How can a nanobody grip a surface where hydrophobic side chains lie among polar and acidic ones? This site on the GK1464-like domain-containing protein from Bacillaceae spans a helical stretch, a loop and a strand. A binder must cover the greasy parts while giving partners to the polar groups it shields from water.

Target sequence: MEYLSRNEILNELQTSLPEYIEKFDLDSIGIFEEHGEGDRYYLGYTVSKDEKTYHIHLPYTKSEEGSLTPLGNEWTVETDEPNNEDRRGFDSLESVFEQI

Starting nanobody: EVQLVESGGGLVQPGGSLTLSCAASGFTISSYVMAWYRQAPGKKRELVAGINTEGFPAYMDSVKGRFTISRDNAKNSVYLQMNSLRAEDTAVYYCATPGVPGQSHFFSRNNVALWGQGTLVTVSS

A model of the two together, with the target as the first chain:
Amino acid sequence: MEYLSRNEILNELQTSLPEYIEKFDLDSIGIFEEHGEGDRYYLGYTVSKDEKTYHIHLPYTKSEEGSLTPLGNEWTVETDEPNNEDRRGFDSLESVFEQI
Amino acid sequence: EVQLVESGGGLVQPGGSLTLSCAASGFTISSYVMAWYRQAPGKKRELVAGINTEGFPAYMDSVKGRFTISRDNAKNSVYLQMNSLRAEDTAVYYCATPGVPGQSHFFSRNNVALWGQGTLVTVSS
């Protein structure tokens, strides 16, 4: 059985925060967490760079018990700007950070 | 009056070890993420290690396996054990609270609520 608790996923995401802020010269980095429609759940990072904020996330399904099952390994990048489209299909965080 | 005071810096040879301490006064650290930053001359201040309110640590790549951050909430203190020191570890080290109270998973390079005065670590052969 390969499902994870929310806390296990958050701890794994947290381990990389100092690495990413320094390697990619970010202004700030934190955890992104959002409930979607139905059983959809999103986890990843919120970063700021050059006065812009990005939400970078992977999709999960959330069971009635609260466990999370990954829906894929492609990252989505949103901005807070209302006229921008989400960018999808990133196979790695490195590819995301190289483009922001 | 609220402050963070670092100590334990000094001159050490490459491969040596130092333990840095950070004592907080005027507030309790138990609900704050605590972190160590460093700044070498002519370089940007960088996040070295952080430790969340539950004691879970995170590190920049270049110090993983060599440095250990810890917290002792009863003593209102944070520590950085530095082993296998290298010349590139030479910097002023700062203790800080990088987030807001209750925010356990957030780091900022420059927008930090409270900094200490710093303690100098020099690694020289």

All structures and binding outcomes here are computed predictions, not assay results. Numbering is sequential along each chain, every change is in the binder, and the starting nanobody is the first lead.

## Design 1

Where does Ala58→Gly land relative to the starting nanobody?

Prediction: Above it, becoming the current lead. In CDR2, Ala58 rests against the target's helical Thr15 and Pro18. Glycine only grazes them, and binder Phe56 loses contact with target Gln14. Removing the methyl may ease a tight fit.

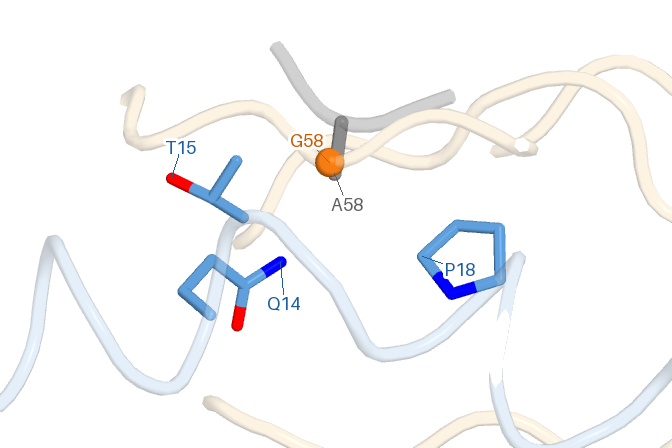
Ala58→Gly, with the old side chain gray, the new orange, and target Gln14, Thr15 and Pro18 blue. In every panel, a dashed line is a polar contact in that particular model; the text goes by what most predictions agree on, which may be fewer bonds.

## Design 2

What is the expected effect of Pro57→Glu/Phe107→Ile on binding?

Prediction: Likely severely impaired. In CDR3, Phe107 covers target Leu17 and pairs backbones with target Ile29, while Pro57 skims the helix. The variant has no reliable pose, and neither change can be singled out.

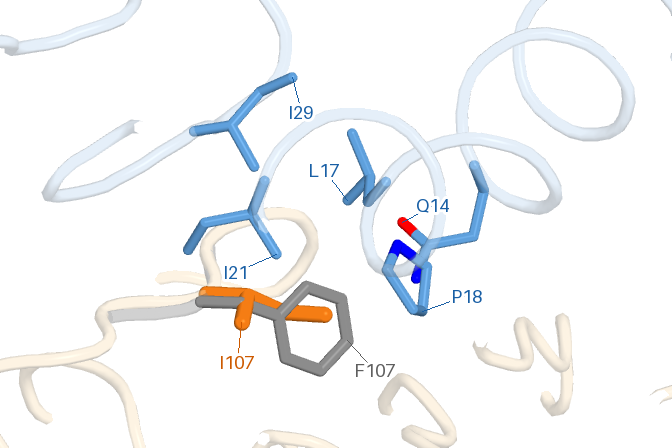
Phe107→Ile with target Leu17, Pro18 and Ile29.

## Design 3

Does Asn52→Thr give better affinity than the current lead has?

Prediction: No, poorer affinity. Threonine keeps asparagine's contact with target Gln14 and adds a hydrogen bond to it. The contacts do not explain the decline.

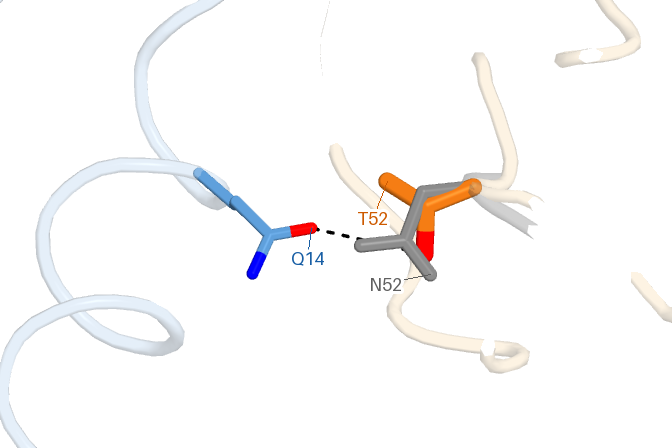
Asn52→Thr with target Gln14.

## Design 4

Would the nanobody bind better or worse after Gly58→Leu/Ser108→Thr?

Prediction: Worse. Leu58 reaches target Leu17 and Pro18, while Thr108 keeps serine's bond to the target's Asp27 backbone and also touches Ser28. The pose shifts, however, and binder Leu47 loses its hold on target Pro18, Ile21 and Glu22. Leucine's bulk may be pushing the framework away.

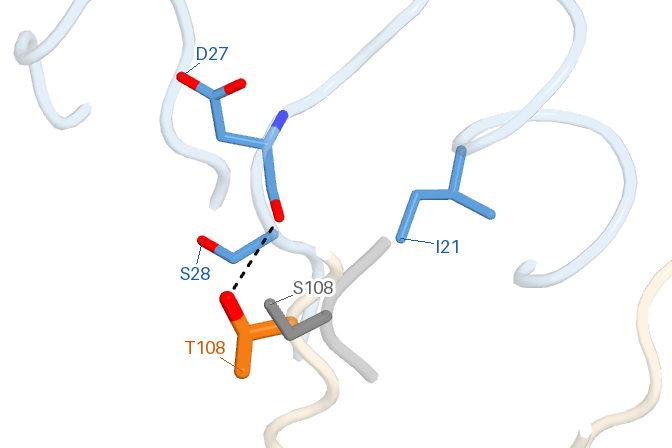
Ser108→Thr with target Ile21, Asp27 and Ser28.

## Design 5

True or false: would Gly58→Leu alone outperform the current lead?

Prediction: False, it would fall far short. No dependable pose emerges, suggesting that leucine is too large where glycine lies close to the target helix. Thr108 apparently softens the damage in Design 4.

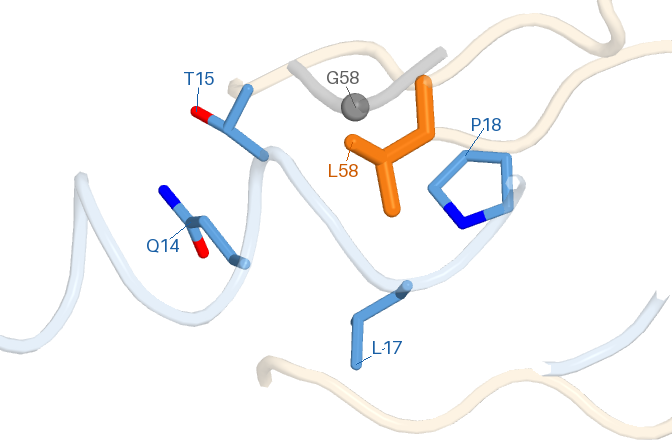
Gly58→Leu with target Gln14, Thr15, Leu17 and Pro18.

## Design 6

Where does Phe56→Leu/Phe107→Trp land relative to the current lead?

Prediction: Far below it. The original rings lie against target Asn11 and Leu17, respectively. Shrinking one or enlarging the other could spoil the fit, but the variant's placement is too uncertain to tell.

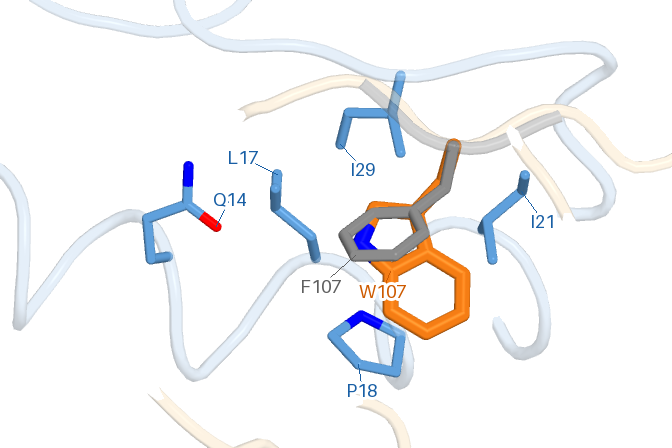
Phe107→Trp with target Leu17, Pro18 and Ile29.

## Design 7

How is binding expected to respond to Asn52→Arg/Phe56→Leu?

Prediction: Likely greatly impaired. Asn52 and Phe56 meet target Gln14 and Asn11, a helical turn apart. With a long, charged side chain added and a ring removed, no convincing complex emerges. Leu56 also appears in Design 6, but never alone.

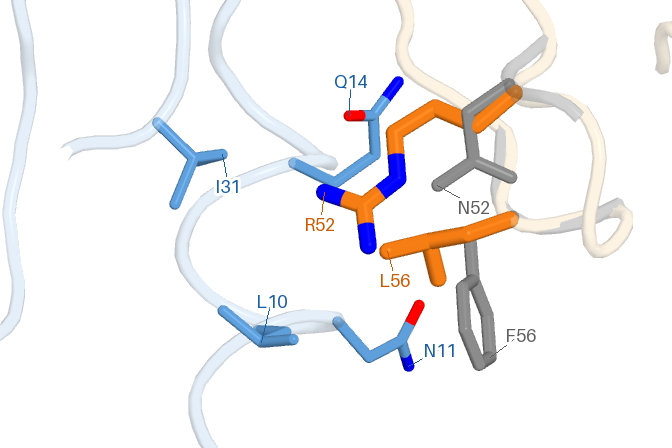
Asn52→Arg/Phe56→Leu laid onto the earlier pose, with target Asn11 and Gln14.

## Design 8

Does Phe106→Tyr/Phe107→Tyr improve on the current lead's affinity?

Prediction: Yes, and both changes carry forward. Tyr106 stays against target Ser28. Tyr107 keeps the contacts with target Leu17 and Ile29, adding packing against Pro18 and a hydrogen bond to Gln14. A ring with a polar tip plausibly suits this mixed surface, though either tyrosine could contribute.

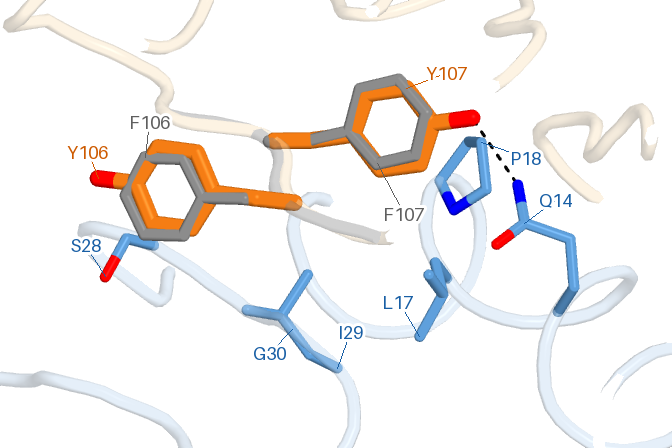
Phe106→Tyr/Phe107→Tyr with target Gln14, Leu17, Pro18, Ser28 and Ile29.

## Design 9

Would binding be better or worse after Phe56→Asn/Tyr107→Phe?

Prediction: Much worse. The changes remove the ring beside target Asn11 and the hydroxyl available to target Gln14. No trustworthy pose remains, and either loss could be responsible.

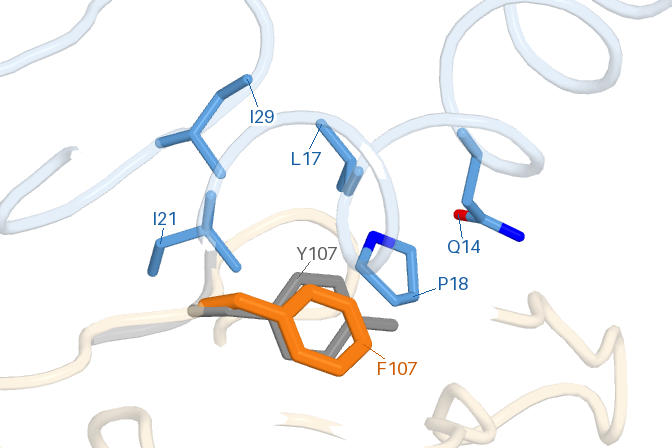
Tyr107→Phe with target Gln14, Leu17 and Pro18.

## Design 10

True or false: would Pro98→Phe/His105→Gln outperform the current lead?

Prediction: True, and it takes over. Position 98 has no stable target contact before or after. His105 hydrogen-bonds to target Gln14 and Ile31, whereas Gln105 lies against Ile29 and Gly30. Binder Lys64 trades its salt bridge with target Glu19 for contacts with Thr15 and Ser16. The gain cannot be assigned to one change.

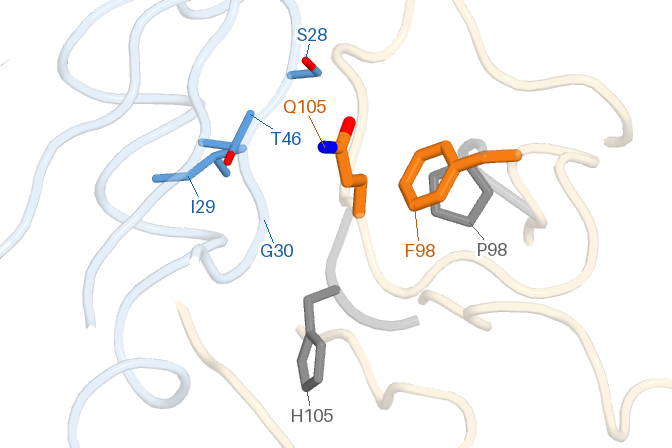
Pro98→Phe/His105→Gln, the old binder laid onto the new pose, with target Ser28, Ile29 and Gly30.

## Design 11

Where does Tyr107→Phe alone land relative to the current lead?

Prediction: Far below it. In this lead, Tyr107 sits against target Ser28, and without its hydroxyl the binder has no well-defined pose. The hydroxyl seems important in this sequence, although that contact does not reveal why.

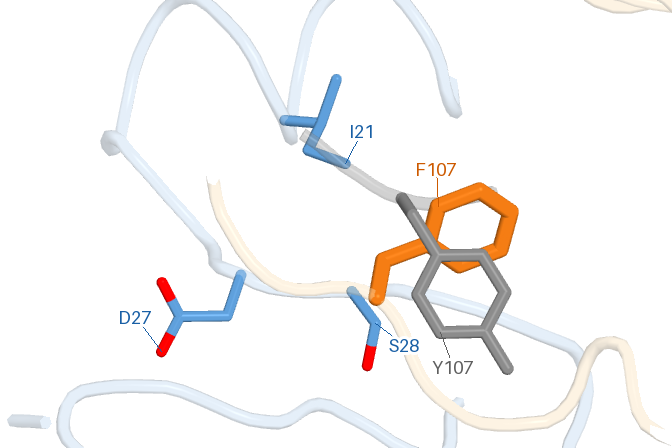
Tyr107→Phe laid onto the earlier pose, with target Ile21, Asp27 and Ser28.

## Design 12

What binding outcome is expected from Ser104→Met?

Prediction: Likely impaired. Neither residue holds a steady target contact. Binder Gln105 moves from target Ile29 and Gly30 to Gln14 and Ile31, and binder Tyr106 loses target Leu17. Methionine may disturb the loop here without burying its own hydrophobic chain against the target.

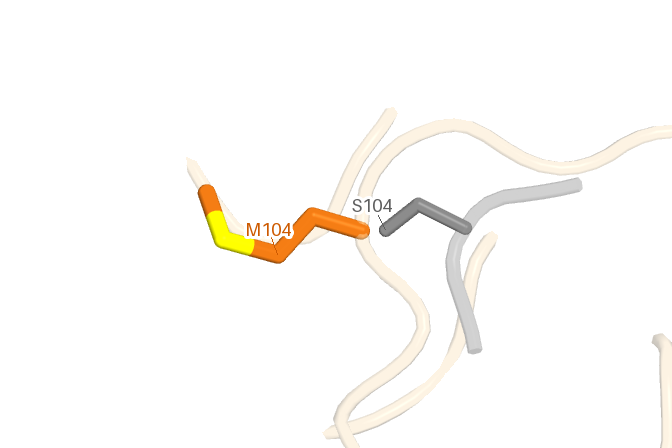
Ser104→Met, with no target residue close enough to draw.

## Design 13

Does Gln105→His/Tyr107→Phe give better affinity than the current lead has?

Prediction: No, poorer affinity. His105 regains its bonds to target Gln14 and Ile31, and Phe107 returns to target Leu17 and Ile29, but binder Tyr106 leaves target Leu17 and Pro18. The drop is milder than in Design 11, suggesting that the value of the Tyr107 hydroxyl depends on its neighbours.

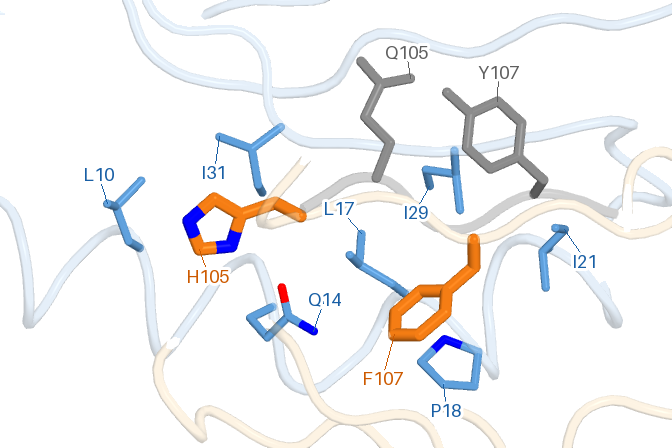
Gln105→His/Tyr107→Phe, the old binder laid onto the new pose, with target Gln14, Leu17, Ile29 and Ile31.

## Design 14

Would the nanobody bind better or worse after Gly58→Pro/Arg109→Tyr?

Prediction: Far worse. Gly58 skims the target helix, and Arg109 only brushes target Glu22 in this lead. The variant cannot be placed reliably. Proline's rigid ring or the loss of positive charge near an acidic patch could be the cause.

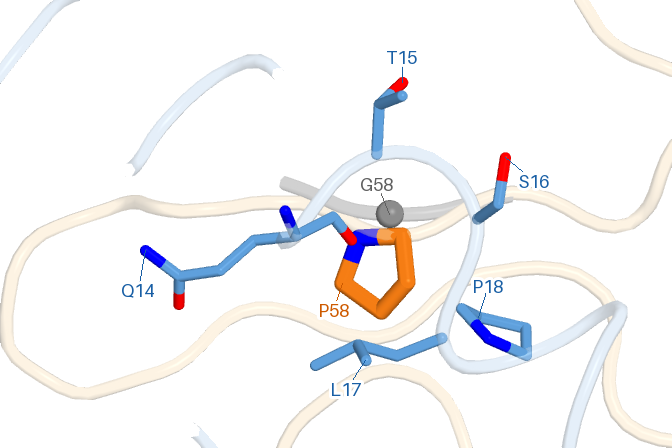
Gly58→Pro laid onto the earlier pose, with target Gln14, Thr15 and Pro18.

## Design 15

True or false: would Thr53→Ser/Ser104→Met outperform the current lead?

Prediction: True, and both changes stay. Unlike Ser104, Met104 nestles against the target's hydrophobic Leu10 and Ile31, while binder Gln105 moves to hydrogen-bond with target Gln14. Only Ser53 separates this from Design 12. It has no stable target contact, so it probably helps methionine settle indirectly.

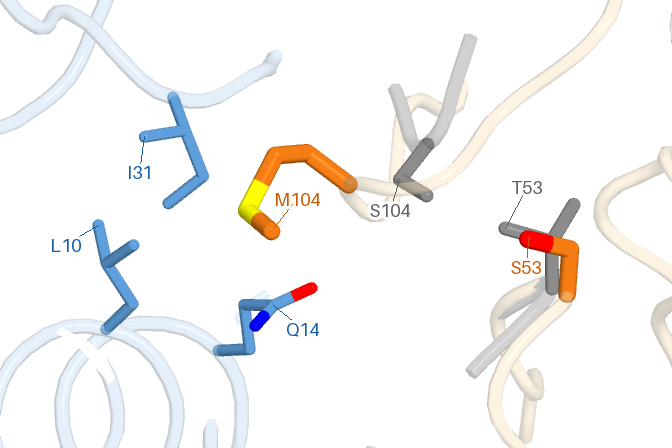
Thr53→Ser/Ser104→Met, the old binder laid onto the new pose, with target Leu10, Gln14 and Ile31.

## Design 16

Where does Tyr107→Gln/Ser108→His land relative to the current lead?

Prediction: Below it. Tyr107 now covers target Leu17, Pro18 and Ile29 and pairs with the Ile29 backbone, all of which glutamine gives up. His108 bonds to target Asp25 and Asp27, where serine makes little contact, but binder Lys44 loses its salt bridge to Asp25. The new polar bonds apparently cannot repay these losses.

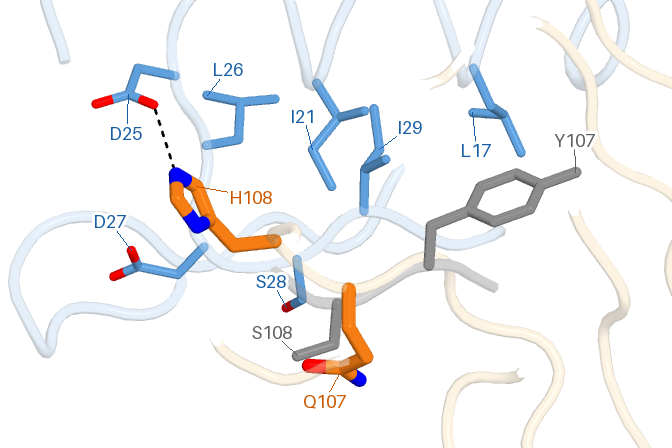
Tyr107→Gln/Ser108→His with target Leu17, Asp25, Asp27 and Ile29.

## Design 17

What is the expected effect of Asn52→Pro/Asn110→Tyr on binding?

Prediction: Likely severely impaired. Proline cannot reproduce Asn52's hydrogen bond to target Gln14, and Tyr110 loses asparagine's light touch on target Asp27. Binder Tyr59 and Met60 slide along the target helix. Proline may distort CDR2, but it is not tested alone.

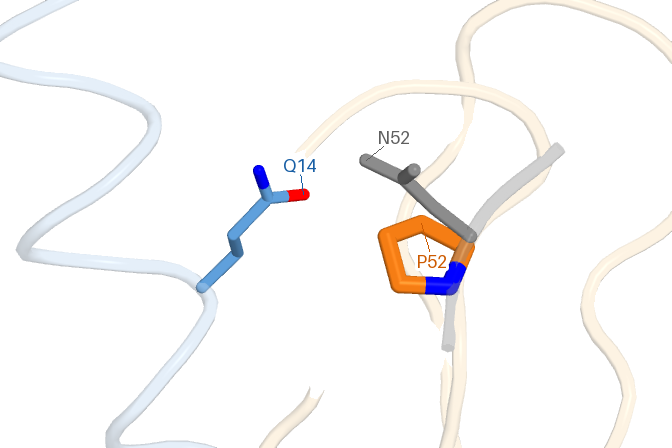
Asn52→Pro with target Gln14.

## Design 18

Does Gly99→Asn improve on the current lead's affinity?

Prediction: Yes, and it becomes the current lead. Neither residue contacts the target steadily, though binder Phe56 gains packing against target Thr15. Replacing flexible glycine may steady CDR3, but the contacts offer little explanation.

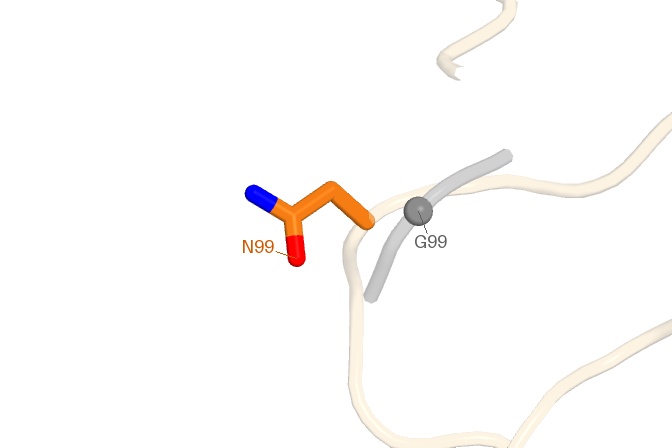
Gly99→Asn, with no target residue close enough to draw.

## Design 19

Would binding be better or worse after Gly58→Ala/Tyr107→Phe?

Prediction: Neither, it should be similar, so the current lead stays. Ala58 adds packing against target Thr15 and Pro18. Phe107 keeps target Leu17, Pro18 and the backbone bond to Ile29, but loses its packing there. The earlier advantages of glycine and tyrosine appear to depend on context.

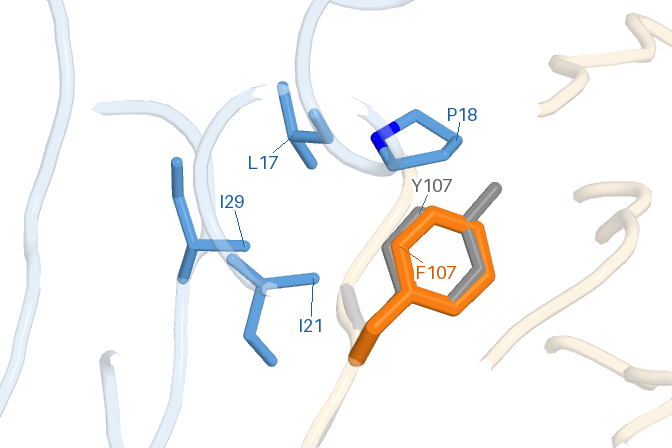
Tyr107→Phe with target Leu17, Pro18, Ile21 and Ile29.

## What does this target want from a binder?

Design 18 is the best overall, predicted to bind far better than the starting nanobody.

Its sequence: EVQLVESGGGLVQPGGSLTLSCAASGFTISSYVMAWYRQAPGKKRELVAGINSEGFPGYMDSVKGRFTISRDNAKNSVYLQMNSLRAEDTAVYYCATFNVPGQMQYYSRNNVALWGQGTLVTVSS

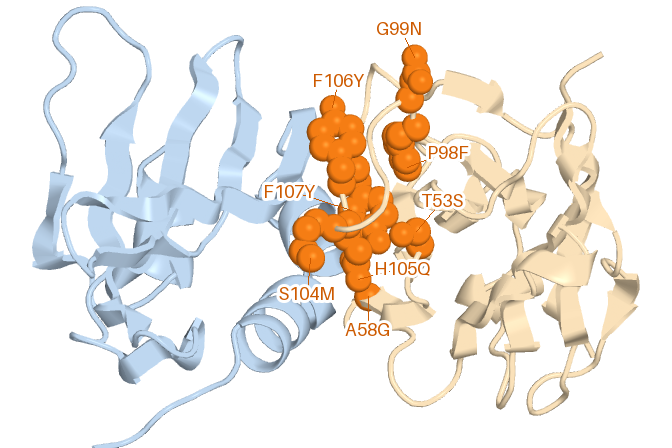
The final complex, with the target pale blue, the binder pale orange and side chains that differ from the start as orange spheres.

The predictions favor a CDR3 that pairs with the target's strand and covers nearby hydrophobic residues. That means an aromatic ring at 107, most dependably tyrosine, over target Leu17 and Pro18, and Tyr106 against target Ser28. Hydrophobic Met104, accompanied by Ser53, reaches target Leu10 and Ile31, while small, polar Ser108 bonds to the target's Asp27 backbone.

Around these, the models favor the amides of Asn52 and Gln105 beside target Gln14, Phe56 and Leu47 against the helix, and a very small residue at 58. Positively charged Arg109 meets target Glu22 and Asp25, and binder Lys44 also pairs with Asp25. Asn99 helps without steady contact.

The predictions argue against leucine at 58 and threonine at 52. Designs that replace Phe56, put proline at 52 or 58, or put isoleucine, tryptophan or glutamine at 107 also fare poorly, although those warnings rest on paired changes.